The surface this binder covered was a patch of strands and loops with a short helix at one side, on a DUF3892 domain-containing protein from Nannocystaceae.

Target sequence: MPTSTLIVTRIKRNSNSSISHLSGGSGSTAWEHSSLDAKRFIERGTHHYRVRTANGPCVEVVNLTNGGWYLRSQPDSSKDNNLEDLPEY

Starting binder, a 64-residue minibinder: MSRAEFDALSKKPINFSDFPADARRILRKNGLPPLDGWNRSDRRMAIKILAAHDPSFVEIIKKL

Structure prediction before any mutation:
């Protein structure tokens, strides 16, 4: 089964500034996933999310000891490929 | 702390090793990567954890 690769071009935040959704695509290819769904899909191995471009850094999950978690982009030599810096909607 | 203040603090190029020892212990206990390769997501989470533990850490972060 092929893994889906999605290009993230925008983020949505909740009231505490945490990322609540990732989105990308346009028209008929537009997509939006909650950050929780993205976490689950990454951990299940069914989806890869890349920041900004098809060659961008992958989004990964950091799990905290208290059961919390957050998404981050993998390290990249370019400062502009940070997940947190994508346009907000 | 306001969202604007939080966002400004998260832009400071701070890594794990820049924090005082008590802050580093709190961050490790919470599972943050203890490396000098933090990106902005790591910094934002570190700030949230420390501020929730003791709001006085916000002033320490501002001076880093």
């Amino acid at each position: 089964m092929p893994t889906s690769t999605l290009i993230v071009t925008r983020i949505k935040r909740n009231s505490n500034s945490s990322i609540s959704h990732l989105s990308g695509g346009s028209g008929s290819t537009a997509w939006e996933h909650s950050s929780l769904d993205a976490k689950r899909f990454i951990e299940r191995g069914t989806h890869h999310y890349r920041v900004r471009t098809a060659n961008g850094p992958c989004v990964e999950v950091v799990n905290l000891t208290n059961g919390g978690w957050y998404l981050r982009s993998q390290p990249d030599s370019s400062k502009d490929n940070n997940l947190e810096d994508l346009p907000e909607y | 702390m306001s969202r604007a203040e939080f966002d400004a603090l998260s832009k400071k190029p701070i890594n794990f090793s820049d924090f005082p020892a008590d802050a580093r212990r709190i961050l490790r206990k919470n599972g943050l990567p203890p490396l000098d390769g933090w990106n902005r997501s790591d910094r934002r989470m570190a700030i949230k954890i420390l501020a929730a533990h003791d709001p006085s850490f916000v002033e320490i972060i501002k001076k880093l």

On the target, Leu64 and Tyr70 offered nonpolar surface, flanked by charged Arg72 and Glu84 and by polar loops around Ser17 and Thr65. Every structure, gain and loss described here was estimated by computation, not measured. Each design made replacements in the reference, meaning the best binder so far, and was compared with it.

## Design 1

Methionine 45 to alanine came with lysine 48 to tyrosine. Met45 had rested against the target's Leu64 and Tyr70, while Lys48 hydrogen-bonded to its Ser18 and Asn16 backbone. For predicted binding, the pair was harmful. Ala45 reached only Tyr70 and Tyr48 found no lasting partner, so either loss could have been responsible.

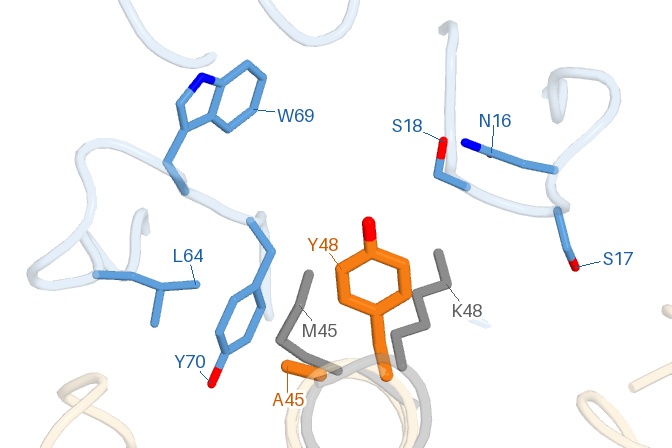
Methionine 45 to alanine and lysine 48 to tyrosine, with old side chains gray, new ones orange, and target residues, including Ser18, Leu64 and Tyr70, blue. In every panel, a dashed line is a polar contact in that particular model; a bond that most other predictions lack is treated as absent in the text.

## Design 2

Lysine 29 to alanine came with arginine 40 to alanine. Lys29's backbone had bonded to the target's Thr65, and Arg40 lay against its Glu84 and formed a salt bridge with Asp85. These replacements strengthened modelled binding, giving a new reference. The Thr65 bond and Glu84 contact survived, and the binder's Asn30 added a backbone bond to Thr65. The salt bridge was apparently dispensable.

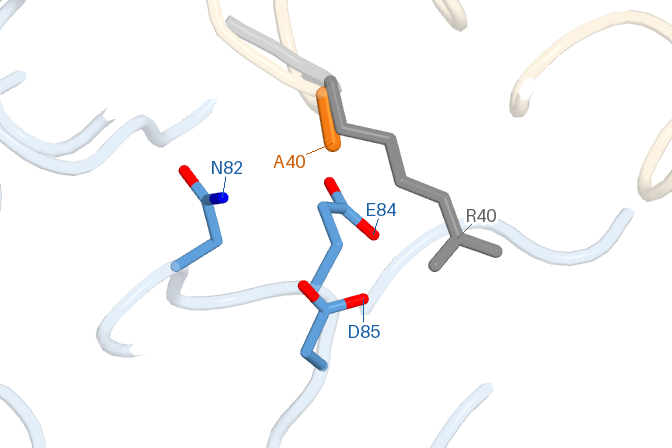
Arginine 40 to alanine, near target Asn82, Glu84 and Asp85.

## Design 3

Asparagine 39 to aspartate came with arginine 44 to serine. Asn39 had bonded to the target's Ser73 backbone; Arg44, close to its Arg13, bonded to the Ser17 backbone and paired with Glu84. With both replacements, predicted engagement was severely impaired. No reliable bound arrangement emerged, leaving no contacts to interpret. Making the binder more negative near Glu84 may have been costly.

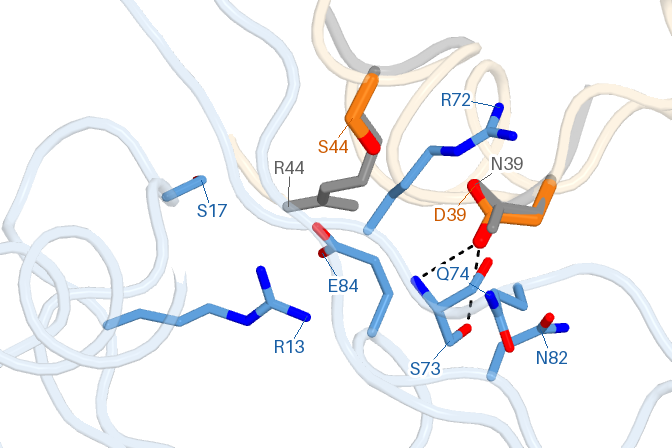
Asparagine 39 to aspartate and arginine 44 to serine, near target Ser17, Ser73 and Glu84.

## Design 4

Asparagine 30 to serine came with glycine 37 to asparagine. Asn30 had made backbone hydrogen bonds with the target's Thr65, and Gly37 grazed its Pro75. The binder was predicted to hold more firmly, and became the reference. Ser30 kept those bonds and Asn37 brushed target Pro75 and Asp76, too little change to explain the gain.

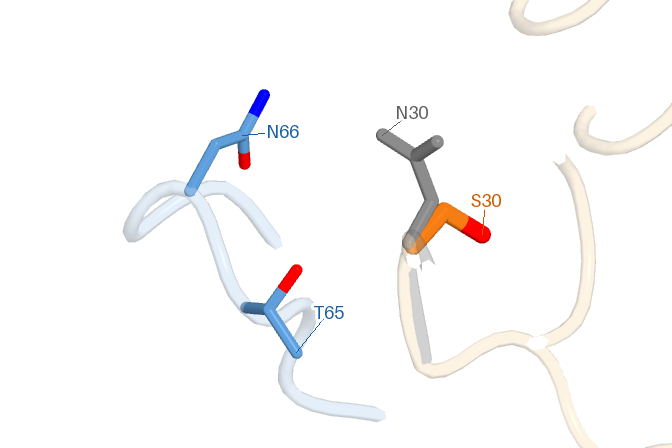
Asparagine 30 to serine, near target Thr65 and Asn66.

## Design 5

Leucine 32 to valine came with asparagine 39 to glutamine. Leu32 had leaned on the target's Tyr70, and Asn39 bonded to its Ser73 backbone. For computed binding, the pair was beneficial and was carried forward. Val32 only skimmed target Leu64 and Tyr70, while the longer Gln39 kept the bond and also lay against Ser73. Either replacement might have helped.

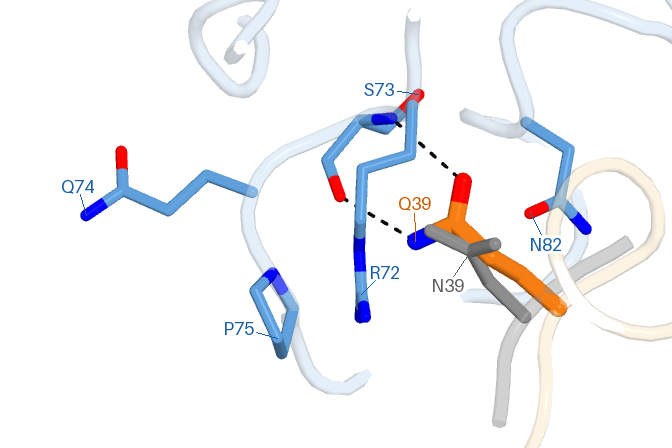
Asparagine 39 to glutamine, near target Arg72, Ser73 and Gln74.

## Design 6

Aspartate 7 to methionine came with serine 30 to histidine. In the reference, Asp7 hydrogen-bonded to the target's Ser17, and Ser30 to its Thr65. These replacements greatly weakened predicted binding. Met7 merely grazed target Arg13 and Ser17, His30 kept only the backbone-to-backbone link to Thr65, and the binder's Arg44 lost its Ser17 bond. Weaker anchoring at both loops was a plausible cause.

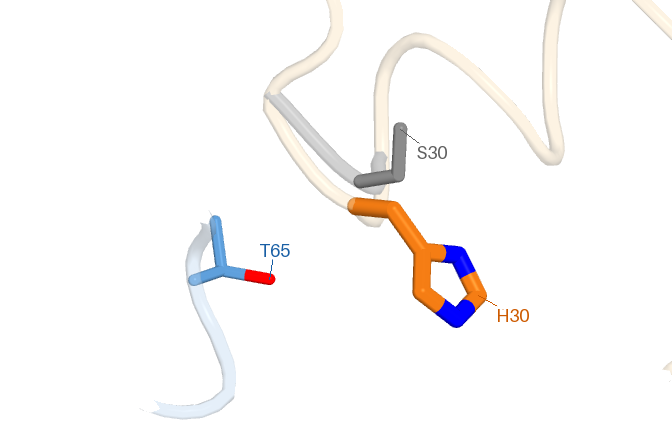
Serine 30 to histidine, beside target Thr65.

## Design 7

Aspartate 7 to methionine, alone, replaced a hydrogen-bond partner of the target's Ser17. Engagement was predicted to be impaired. Met7 made only glancing contact with target Arg13 and Ser17, whose hydroxyl probably suited a carboxylate better. The drop was smaller than in design 6, suggesting that His30 had added a cost there.

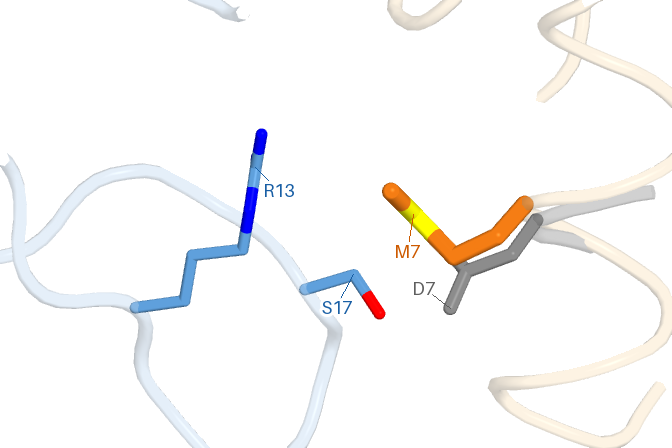
Aspartate 7 to methionine, near target Arg13 and Ser17.

## Design 8

Phenylalanine 6 to methionine replaced a ring that sat against the target's Ser17. The modelled binder held the target less firmly. Met6 scarcely reached Ser17, and the binder's Arg44 lost its Ser17 bond and its snug contact with target Glu84. The rigid ring may have steadied this region better than a flexible chain could.

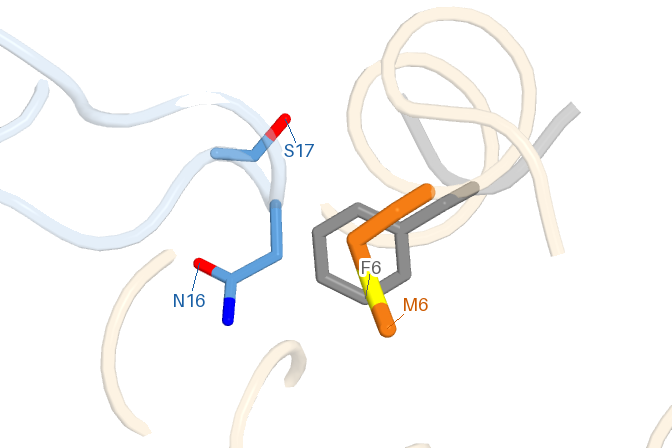
Phenylalanine 6 to methionine, near target Asn16 and Ser17.

## Design 9

Aspartate 7 to methionine came with lysine 63 to arginine. Asp7 had bonded to the target's Ser17, whereas Lys63, in the binder's last helix, had no lasting target contact. For predicted binding, the pair was harmful. Arg63 found no partner either, and Met7 again lacked the hydrogen bond, which probably accounted for the result.

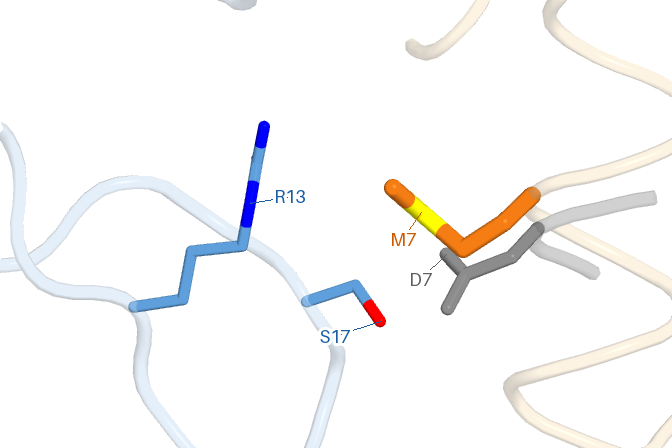
Aspartate 7 to methionine, beside target Arg13 and Ser17.

## Design 10

Phenylalanine 6 to methionine came with serine 30 to histidine, at positions touching the target's Ser17 and Thr65 respectively. Together they sharply weakened computed binding. Met6 lost steady contact, and the binder's Arg44 lost its Ser17 bond. The drop exceeded that for Met6 alone, again implicating histidine, although His30 kept its Thr65 bonds and the contacts did not reveal why it hurt.

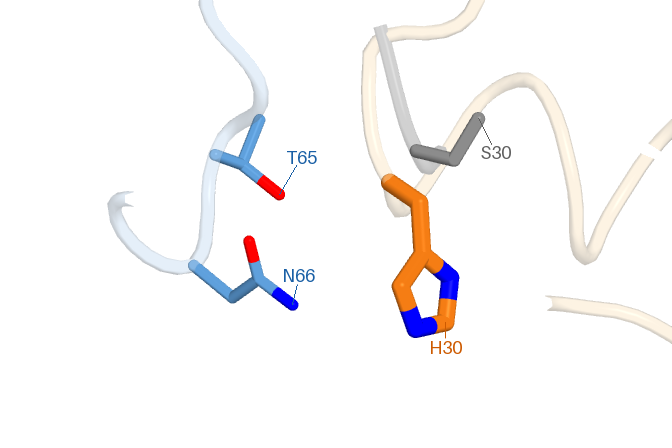
Serine 30 to histidine, near target Thr65 and Asn66.

## Design 11

Phenylalanine 6 to methionine came with leucine 35 to serine. Phe6 had rested on the target's Ser17, and Leu35 brushed its Arg72. Engagement was expected to suffer. Ser35 made no steady contact, Met6 only skimmed Ser17, and the binder's Arg44 loosened as in design 8, so losing the ring may have been explanation enough.

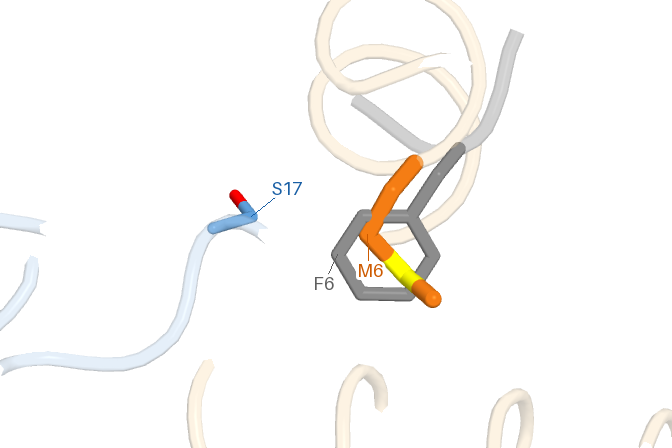
Phenylalanine 6 to methionine, beside target Ser17.

## Design 12

Serine 30 to histidine came with lysine 48 to methionine. Ser30 had bonded to the target's Thr65, and Lys48 to its Ser18. The binder's predicted hold became less firm. His30 retained the Thr65 bonds, but Met48, lacking lysine's amino group, only grazed target Asn16 and Ser18. Both replacements could have contributed.

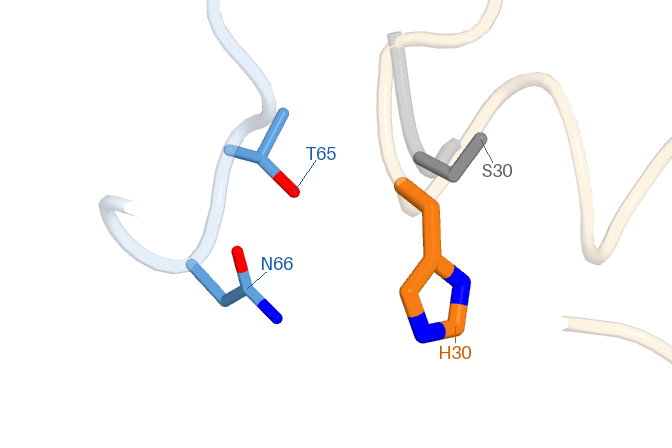
Serine 30 to histidine, beside target Thr65 and Asn66.

## Design 13

Phenylalanine 6 to tryptophan came with lysine 48 to alanine. Phe6 had covered the target's Ser17, and Lys48 bonded to its Ser18. For modelled binding, the pair was harmful. The larger Trp6 lay against target Asn16 instead, and Ala48 had no lasting contact. Both changes probably disturbed the fit to this loop.

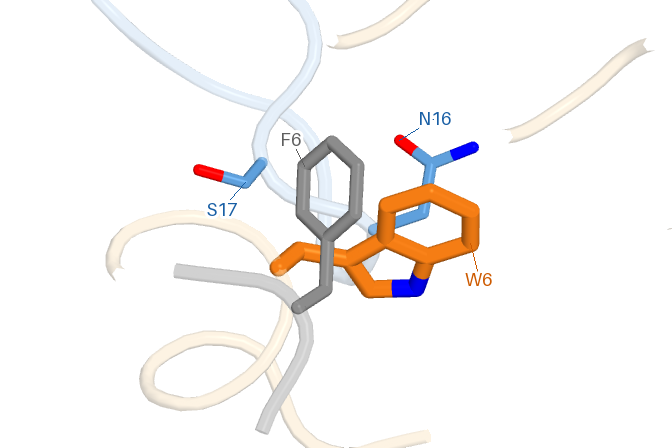
Phenylalanine 6 to tryptophan, near target Asn16 and Ser17.

## Design 14

Aspartate 7 to leucine came with methionine 45 to isoleucine. Asp7 had bonded to the target's Ser17, while Met45 spanned its Leu64 and Tyr70. These replacements greatly weakened predicted binding. Leu7 pressed against target Arg13 and Ser17 without the hydrogen bond, and Ile45 touched only Tyr70. Nonpolar character alone seemed insufficient at 45, where the shorter, branched chain missed Leu64.

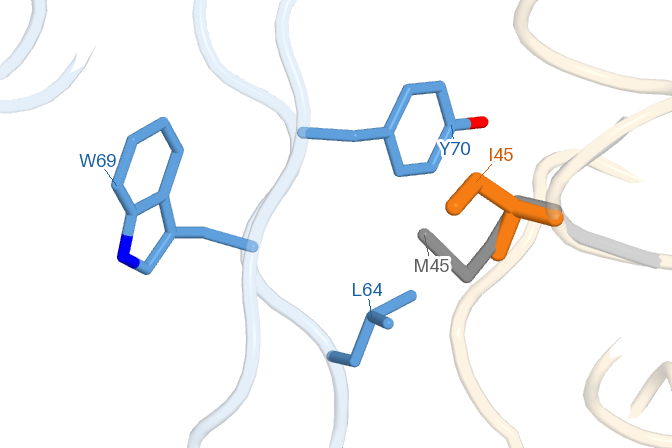
Methionine 45 to isoleucine, near target Leu64, Trp69 and Tyr70.

## Design 15

Leucine 35 to threonine came with arginine 44 to glutamine. Leu35 had grazed the target's Arg72; Arg44 bonded to its Ser17 backbone and formed a salt bridge with Glu84. Computed engagement was impaired. Thr35 lost contact, and Gln44 still touched Glu84 but made neither bond. Losing the charge pair may have outweighed any relief from repulsion by target Arg13.

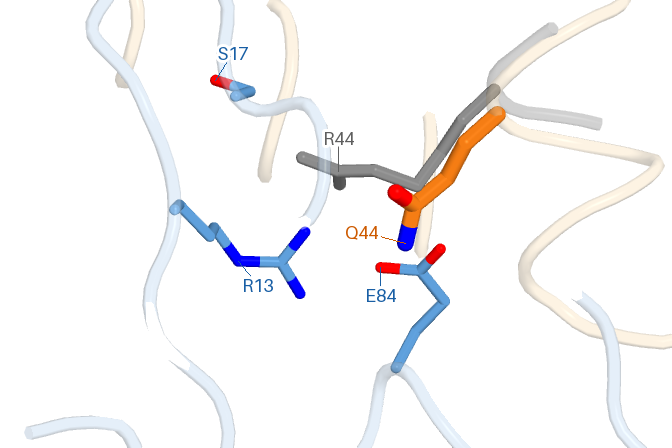
Arginine 44 to glutamine, near target Arg13, Ser17 and Glu84.

## Design 16

Serine 41 to methionine came with methionine 45 to alanine. Ser41 had nestled among the target's Tyr70, Arg72 and Glu84, bonding to Glu84 and the Leu71 backbone, while Met45 covered Leu64 and Tyr70. The binder was predicted to hold far less firmly. Met41 reached target Ile19 but lost the hydrogen bonds, Ala45 missed Leu64, and the binder's Phe6 left Ser17. Bulk in a tight polar site may have displaced the binder.

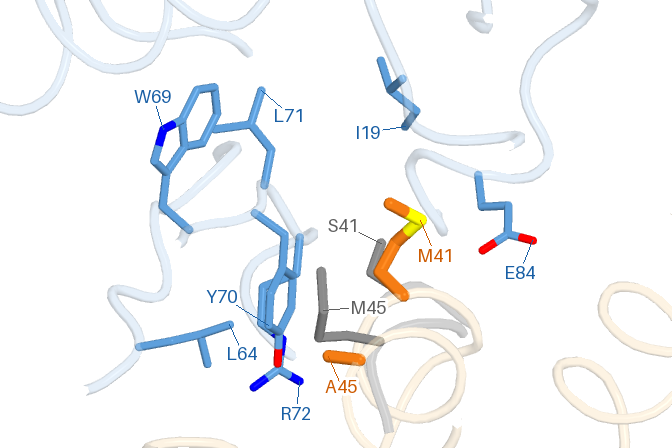
Serine 41 to methionine and methionine 45 to alanine, near target Ile19, Leu64, Tyr70 and Glu84.

## Design 17

Glutamine 39 to alanine replaced a residue that lay against the target's Ser73 and bonded to its backbone. For predicted binding, this was beneficial, and it was kept. Ala39 rested against target Arg72, while the binder's Ala40 settled onto target Asn82 and bonded to it through the backbone. The smaller side chain perhaps allowed a closer approach, worth more than the Ser73 bond.

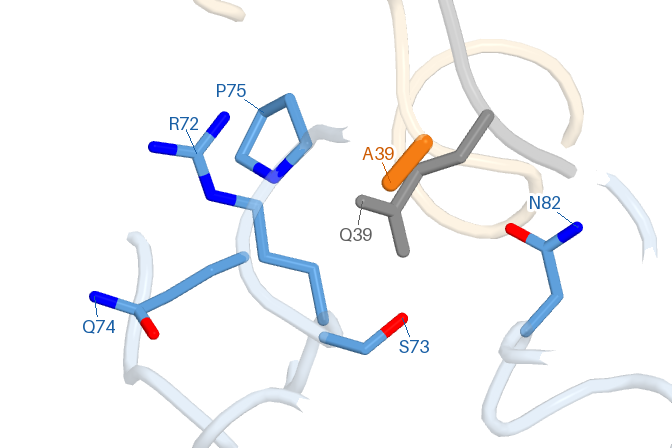
Glutamine 39 to alanine, near target Arg72, Ser73 and Asn82.

## The final binder

Design 17 was the best overall, with a confidently modelled interface and far better predicted binding than the start. It carried Ala29, Ser30, Val32, Asn37, Ala39 and Ala40.

Final sequence: MSRAEFDALSKKPINFSDFPADARRILRASGVPPLDNWAASDRRMAIKILAAHDPSFVEIIKKL

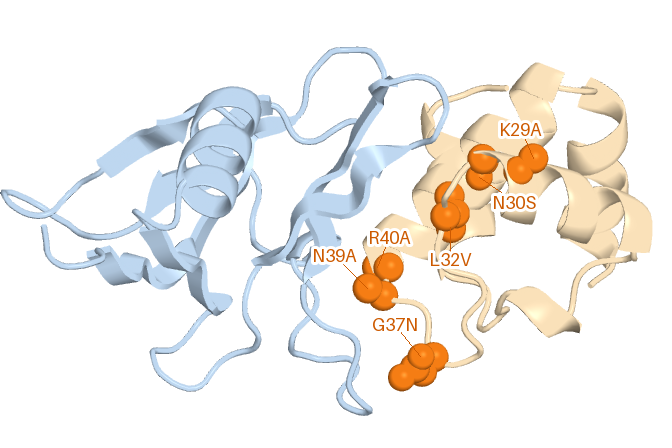
The final complex, with the target pale blue, the binder pale orange and the changed side chains as orange spheres.

## What this target wanted

The predictions favored a core on the binder's third helix: small, polar Ser41 bonding to target Leu71 and Glu84, long, nonpolar Met45 across Leu64 and Tyr70, and positive Arg44 paired with Glu84. Binder Asp42, never replaced, engaged target Tyr70 and Arg72. Against the target's Asn16 to Ser18 loop, they favored phenylalanine at 6, aspartate at 7 and hydrogen-bonding lysine at 48. Small residues suited the edges, with binder Ala29 and Ser30 offering backbone to target Thr65, and Ala39 and Ala40 lying against Arg72 and Asn82.

The predictions argued against methionine at 6 or 7 and histidine at 30. They also disfavored bulk at 41, shorter chains at 45 and loss of charge at 44 or 48, though these were only tried alongside other replacements.